Tuning a minibinder against the hydrogenase maturation factor HypA

HypA is a nickel-handling protein that helps hydrogenases mature. The target here comes from an unclassified member of the Elusimicrobiota, and the binder is a 63-residue miniprotein.

Target sequence: MHELSMAHELFEVITQNAEKNGLTKISKITIKLGKASGIEKDFLRHSLVEHIFPGTIAENAELVFIPEGIILKCRNCGQTITDETSSKCPNCGKEQFDIVSGKDVFVESIEEK

Starting binder: NPPFVDVEYFSRRVHEAVKAFERMNEGEQRAFIRAHLESGDEDARIIGRYLLRLLEASLRAAQ

Co-folded model of the target and the binder:
């Protein structure tokens, strides 16, 4: 289970950027959640809201999750692939890919009201 | 103006640093932390301090 350790990493990002920008209260946090991250949304939300945010500048923040789709890139020709049903690059036929989107979780933005 | 802060670049930078850090042995981790802490870039120094906290927590858990 990586949700608690991910929650602590996200919180570090949140608080450091709040401090840099002089925020004293956070009203909204937007998180991109990669579909291939292995991170379960409701567990991550629970970790943040119930275990980390209480007593902090984020205690009552609205937490918004935006799903991020999987995008692959062929290592041989650079073709971008969004169709996960194929095992071969549609351009060159090779089977070696990098995941370039959708494998990670990160904070997109924070807001104060 | 109510502040809106775009943090995606910093968030990605932190995540990539943590991923790299987790693949390192302790000696490599200490050198990585030191390079971040000694950087002229404030964001790098922030990341370095976080990585140091991670290392310290990991060492305590191993006792």
């Amino acid at each position: 289970m990586h949700e608690l350790s991910m929650a602590h990493e996200l919180f570090e990002v949140i608080t450091q950027n709040a401090e840099k920008n002089g925020l004293t209260k956070i009203s909204k946090i937007t998180i991109k959640l990669g579909k291939a991250s292995g991170i379960e949304k409701d567990f991550l939300r629970h970790s943040l809201v119930e275990h980390i945010f209480p007593g902090t500048i984020a205690e009552n923040a609205e937490l918004v999750f935006i799903p991020e789709g999987i995008i692959l890139k062929c290592r041989n020709c650079g073709q971008t692939i969004t169709d996960e049903t194929s095992s071969k690059c549609p351009n060159c036929g090779k089977e070696q890919f990098d995941i370039v989107s959708g494998k990670d979780v990160f904070v997109e933005s924070i807001e104060e009201k | 103006n109510p502040p809106f802060v775009d943090v995606e670049y910093f968030s990605r930078r932190v995540h990539e640093a943590v991923k790299a850090f987790e693949r390192m042995n302790e000696g490599e981790q200490r050198a990585f932390i030191r390079a971040h802490l000694e950087s002229g870039d404030e964001d790098a120094r922030i990341i370095g301090r976080y990585l140091l906290r991670l290392l310290e927590a990991s060492l305590r858990a191993a006792q």

The site combines a helix of the target, around E9 to N21, with a neighbouring strand, around V105 to E112. It is rich in acidic side chains, with a hydrophobic patch at V13, F106 and V107. The binder pairs a short strand with the target's strand, lays its first helix over the patch and reaches the target's helix with its third. All structures here are computer models, and every outcome is a prediction drawn from them, not a measurement.

Round 1 tries F4K+E8D. The binder's F4 rests against target S109 and E111, while its E8 forms a salt bridge with target K32 and backbone hydrogen bonds with V107 and E108. Predicted affinity falls sharply, and the variant has no reliable placement on the target. The shorter aspartate may reach K32 poorly, but the two changes cannot be judged separately.

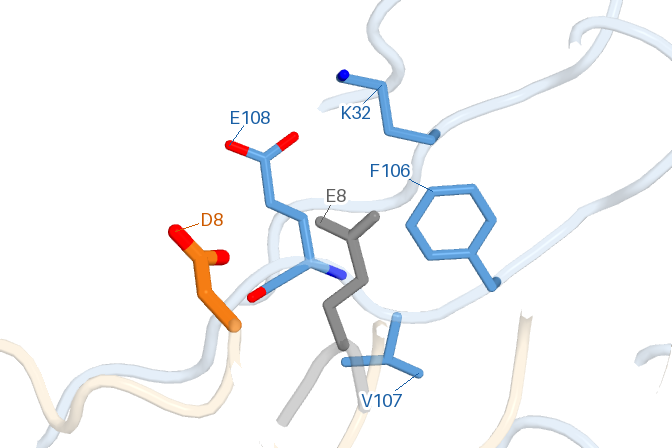
E8D near target K32, F106, V107 and E108, with the old side chain gray, the new one orange and target residues blue. Here and below, any dashes link polar atoms that lie close in one sampled model; a bond that most other predictions lack is treated as absent in the text.

Round 2 applies P3R+S11I to the starting design. Binder P3 touches target L23 and E112. Binder S11 sits against target V13, F106 and V107 and hydrogen-bonds to the V107 backbone. The variant underperforms badly in silico, and its position is uncertain. Isoleucine is bulkier than serine and has no hydroxyl, which could matter in so close a fit, though it is not tested alone.

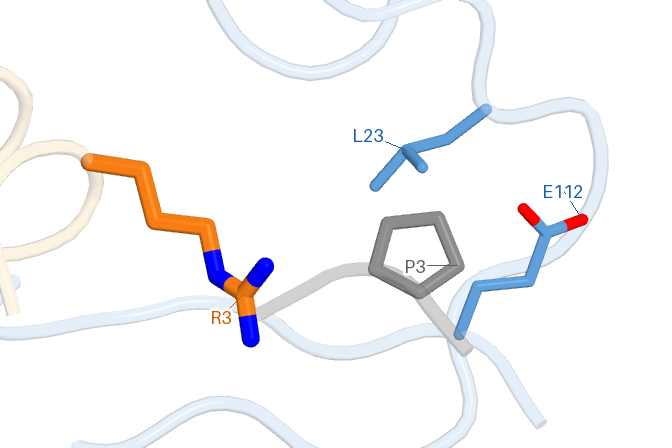
P3R beside target L23 and E112, with the variant laid onto the earlier pose.

Round 3 makes F10W+Y50R. Both binder rings lie on the target helix, F10 against V13 and Y50 against E9 and E12. Predicted binding is greatly reduced, with no dependable arrangement of the two chains. Tryptophan may be too large, or arginine may be a poor substitute for a flat ring despite the acids nearby.

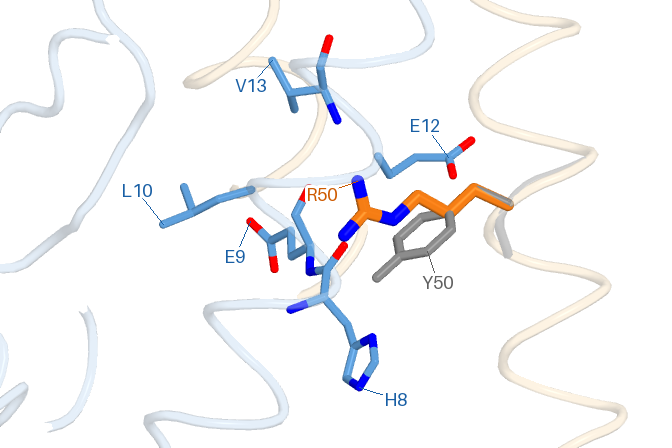
Y50R near target H8, E9, L10, E12 and V13, superposed on the earlier pose.

Round 4 tests H15K, replacing a binder histidine that hydrogen-bonds to target E9 and D104. This variant is predicted to bind far more weakly, and it finds no convincing pose. A positive charge near two acids is apparently not enough. Lysine's single flexible tip may fail to reproduce the hydrogen-bond geometry of the ring.

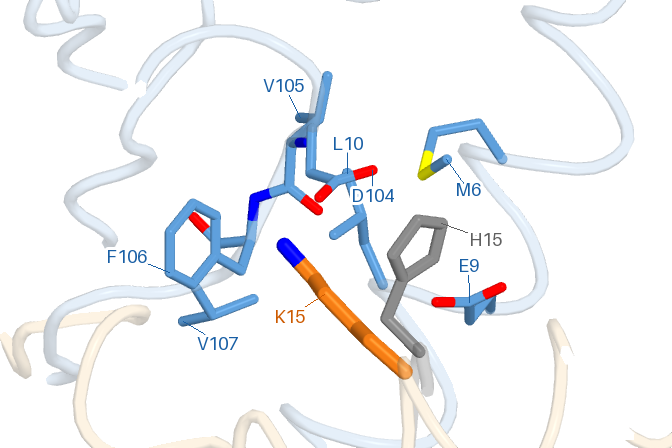
H15K among target M6, E9, L10 and D104 to V107, shown in the earlier pose.

Round 5 combines S11V+K19Y. Binder S11 bonds to the backbone of target V107, and binder K19 makes a salt bridge with target D104. The modelled interface deteriorates severely, leaving no trustworthy contacts to inspect. Each change removes a polar interaction, so either could be responsible, although this is the second large loss to involve a branched, nonpolar residue at position 11.

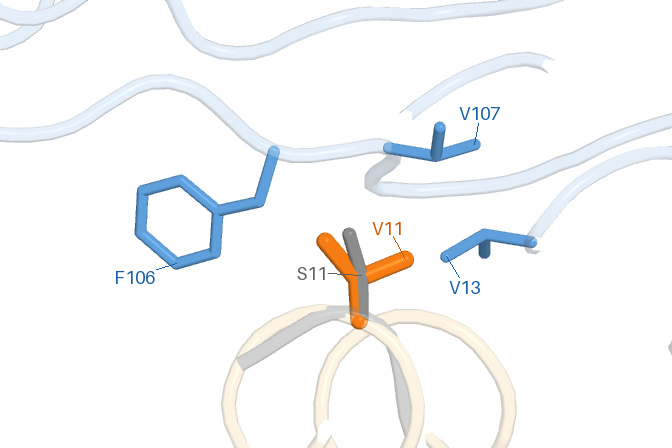
S11V against target V13, F106 and V107, overlaid on the earlier pose.

Round 6 tries F4R+F10Y, exchanging the binder phenylalanines that touch target S109 and E111 (F4) and V13 (F10). Predicted affinity rises. R4 keeps its neighbours and adds a salt bridge to target E108 and a hydrogen bond to S109, while Y10 now touches target N17 as well as V13. Both bring polar groups to polar surroundings, which probably helps, though neither can take the credit alone. This variant becomes the running best.

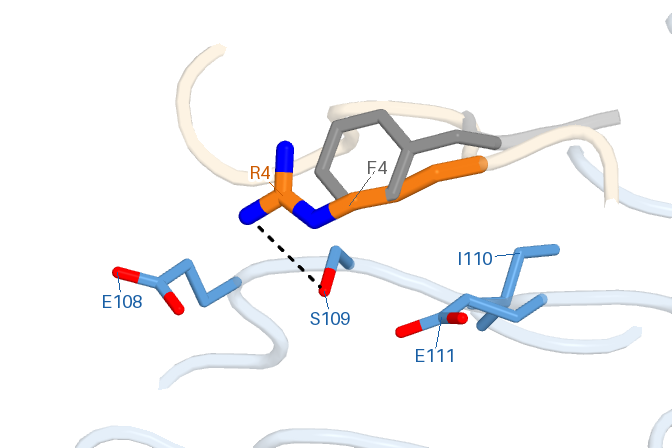
F4R alongside target E108, S109, I110 and E111.

Round 7 makes Y50F, removing the hydroxyl from a binder ring that now leans on target E12. The variant is predicted to bind more weakly than the running best. F50 still touches E12 and also meets E9, so the contacts do not explain the loss. Perhaps a wholly nonpolar ring suits this acidic surface less well. Y50 stays.

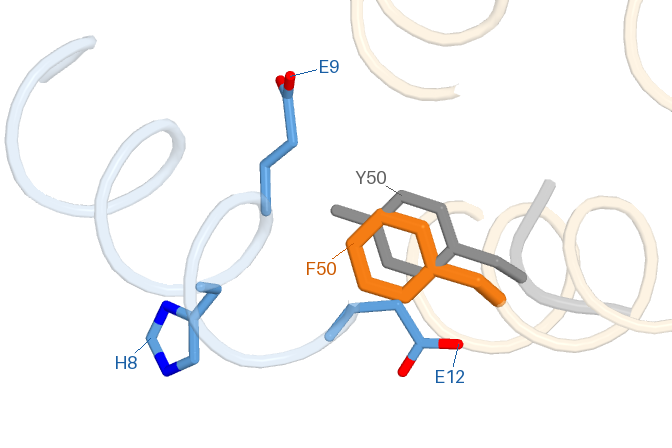
Y50F next to target H8, E9 and E12.

Round 8 returns to P3R, this time alone. In the running best, binder P3 touches target E112 and shares a backbone hydrogen bond with it. Predicted binding is improved. R3 preserves that bond, forms a salt bridge with E112, lies against target L23 and hydrogen-bonds to the backbone of N21 and G22. Its length and polar tip plausibly let it reach groups that proline cannot. The change is kept, and it casts suspicion on S11I in round 2, although the background differed there.

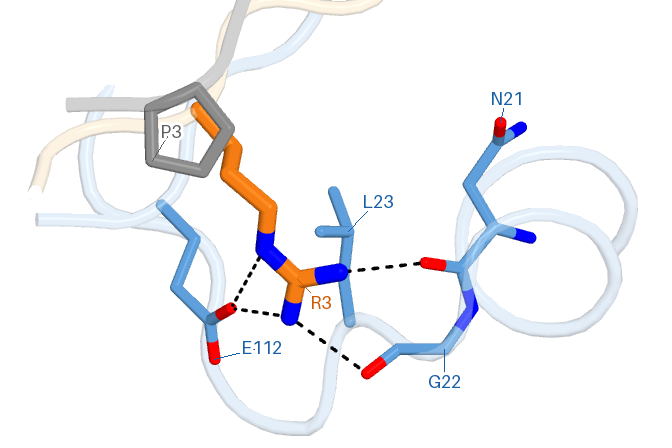
P3R with target N21, G22, L23 and E112.

Round 9 tests R3S+R12W. Binder R3 spans target N21, G22, L23 and E112, while binder R12 rests on target F106 and forms a salt bridge with E68. Predicted affinity drops steeply, and the model cannot place the binder with confidence. Serine lacks arginine's reach and tryptophan lacks its charge, and either loss may contribute.

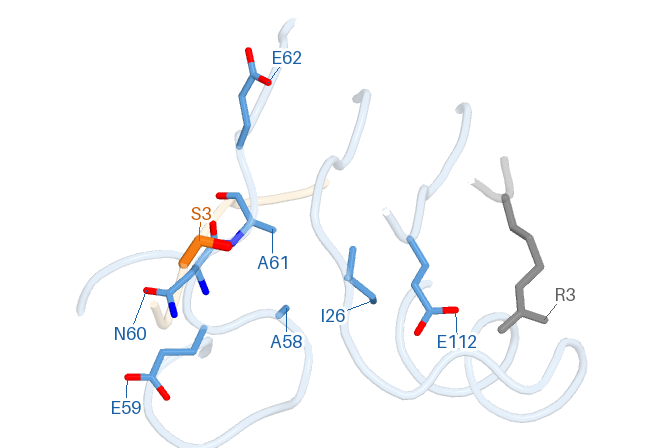
R3S, with the variant laid onto the earlier pose, and target I26, A58 to E62 and E112.

Round 10 makes P2F in the binder's opening loop, where proline touches target K113. Predicted binding is essentially unchanged. Phenylalanine touches the same lysine and nothing new, suggesting that this edge of the site has little use for a larger hydrophobic group. P2 is retained.

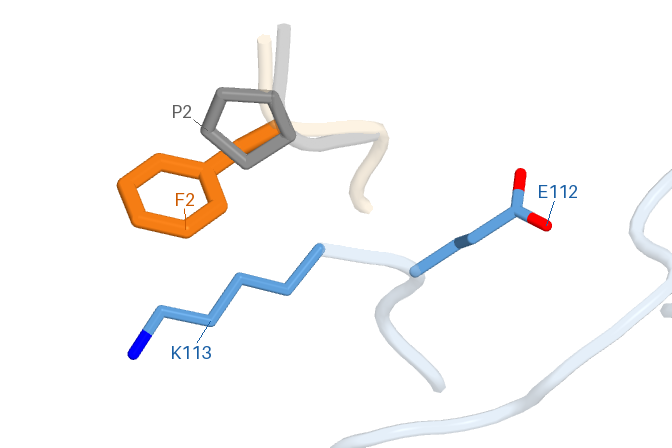
P2F near target E112 and K113.

Round 11 combines H15R+I46R. Binder H15 hydrogen-bonds to target E9 and D104 and touches F106, and binder I46 lies against target Q16 and K20. The variant outperforms the running best in silico. R15 makes salt bridges with E9 and D104, keeps F106 and reaches target M6. R46 keeps its neighbours, hydrogen-bonds to Q16 and pairs with target E19. Arginine's broad, flat tip may bridge acids in a way that lysine at position 15 could not, but the gain belongs to the pair. Both changes are carried forward.

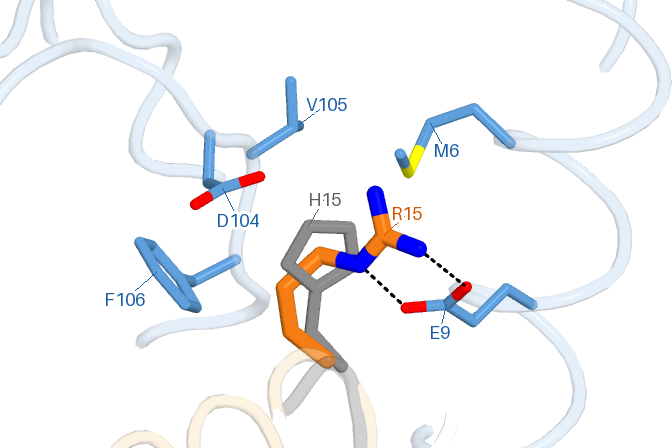
H15R among target M6, E9, D104, V105 and F106.

Round 12 tries E8S. Binder E8 has a salt bridge with target K32 and backbone bonds to V107 and E108, but it also lies near the like charges of target E68 and E108. Predicted affinity holds about level. S8 touches target F106 and keeps the backbone bond to E108. Losing an attraction may be offset by relieving repulsion. The running best keeps E8.

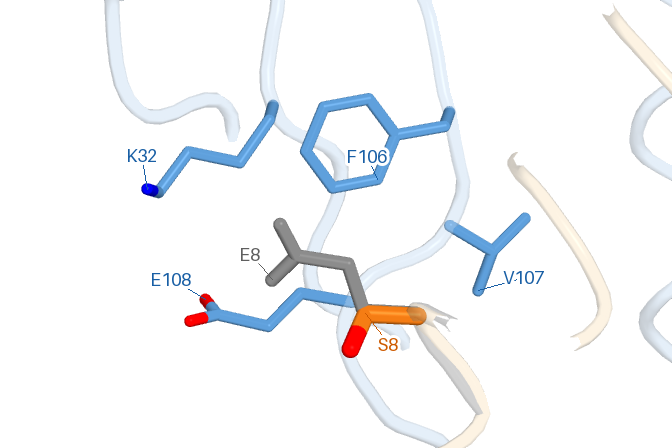
E8S beside target K32, F106, V107 and E108.

Round 13 restores two starting residues with R3P+R46I. Binder R3 currently touches target L23 and bonds to the backbones of N21 and E112, while binder R46 engages target Q16, E19 and K20. The variant is predicted to bind much more weakly and has no well-defined pose. It differs from the round 6 design only by R15, so that arginine is not sufficient by itself and may depend on support from R3, R46 or both.

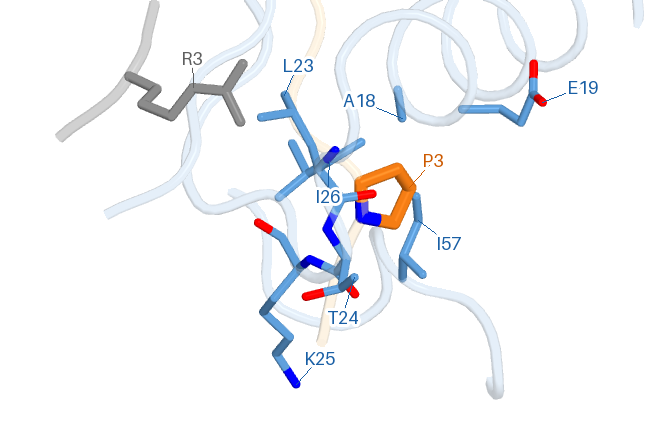
R3P, superposed on the earlier pose, with target A18, E19, L23 to I26 and I57.

Round 14 makes Y50E, replacing the binder ring that covers target E9 and E12. Predicted binding is drastically reduced, and no credible docking emerges. The likely cause is a negative charge placed beside two glutamates, together with the loss of the ring. None of the replacements tried here has matched tyrosine.

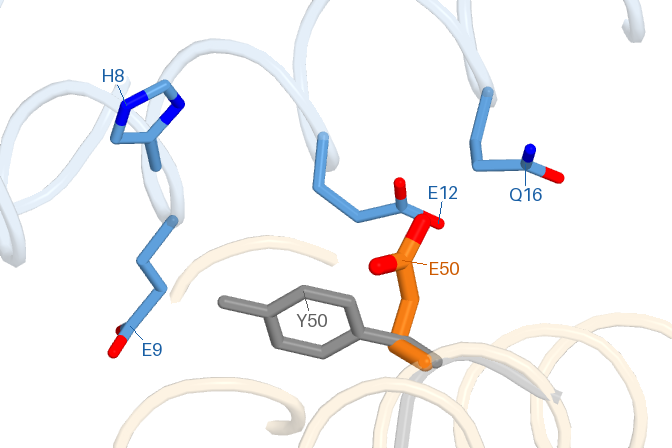
Y50E near target H8, E9, E12 and Q16, shown in the earlier pose.

Round 15 tests R3K, where the binder's arginine lies against target L23 and bonds to the N21 and E112 backbones. Predicted affinity is much the same. K3 reproduces these contacts, so a long, basic side chain seems to be what counts here, in contrast to position 15. R3 remains.

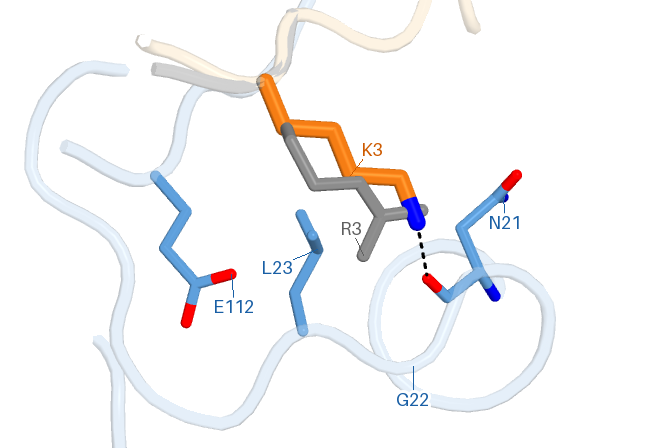
R3K with target N21, G22, L23 and E112.

Round 16 applies R12H+R15H. Both binder arginines rest on target F106, with R12 pairing with target E68 and R15 with E9 and D104. The modelled interface deteriorates markedly. H12 makes no consistent contact, H15 holds only a hydrogen bond to D104, and binder V7 and E8 lose some packing. Histidine is shorter and mostly uncharged, which probably accounts for the missing salt bridges. Earlier designs accommodated H15, which points toward position 12 without proving it.

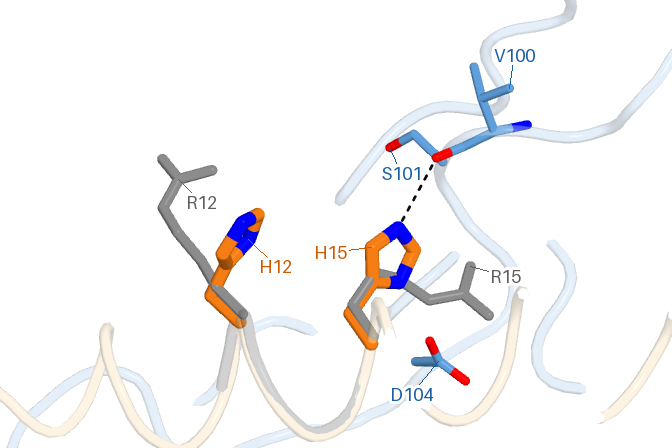
R15H and R12H with target V100, S101 and D104, the old binder laid onto the new pose.

Round 17 makes R4K+R53L. Binder R4 by now touches only target S109, and binder R53 forms a salt bridge with target E12. Predicted binding is about unchanged. K4 touches S109 and E111, while L53 has no lasting contact with the target. The bridge to E12 appears dispensable, unless K4 compensates. Neither change is kept. The tolerance of K4 also hints that E8D mattered in round 1, on a different background.

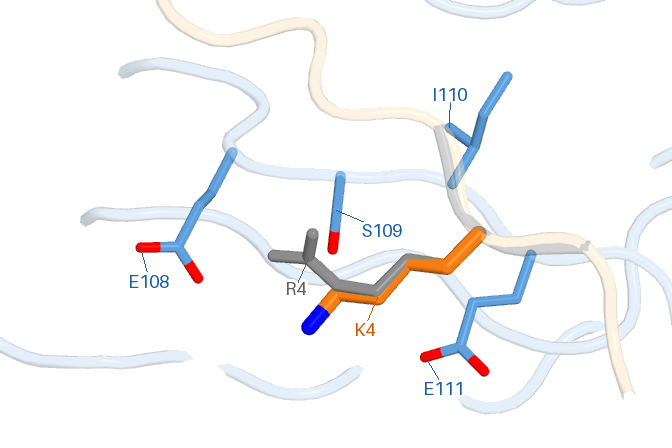
R4K alongside target E108, S109, I110 and E111.

The best design overall is the one from round 11, carrying P3R+F4R+F10Y+H15R+I46R. It is predicted to bind far more tightly than the starting design, and its interface is modelled with confidence.

Final binder: NPRRVDVEYYSRRVREAVKAFERMNEGEQRAFIRAHLESGDEDARRIGRYLLRLLEASLRAAQ

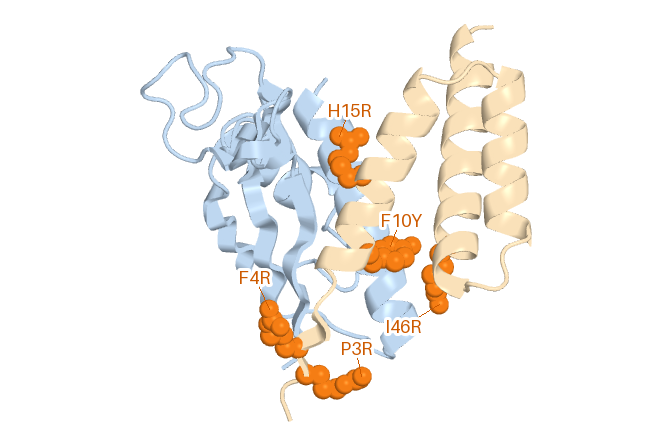
The final complex, with the target pale blue, the binder pale orange and side chains that differ from the start as orange spheres.

The predictions favor a binder that pairs its backbone with the target's strand, through positions 3, 5, 7 and 8, and surrounds a compact hydrophobic contact with long, basic side chains. Binder V7, S11 and V14 cover target V13, with the small serine also bonding to the V107 backbone. Arginine is favored at position 12, facing target E68 and F106, and at 15 and 46 together, facing target E9 and D104 and target Q16 and E19. Either arginine or lysine serves at positions 3 and 4. Tyrosine is preferred at 50 and fits at 10. Binder K19 and D43 keep salt bridges to target D104 and K20, though neither is tested alone, and positions 2, 8 and 53 each tolerate the substitution tried on a later design.

The clearest things to avoid, according to the predictions, are lysine at binder position 15 and glutamate or phenylalanine at 50. Branched residues at 11, aspartate at 8, tryptophan at 10 and replacements for R12 are also suspect, although each appears only alongside another change. On this acidic surface, the models favor positive charge only when its side chain also has the reach and shape to meet its partners.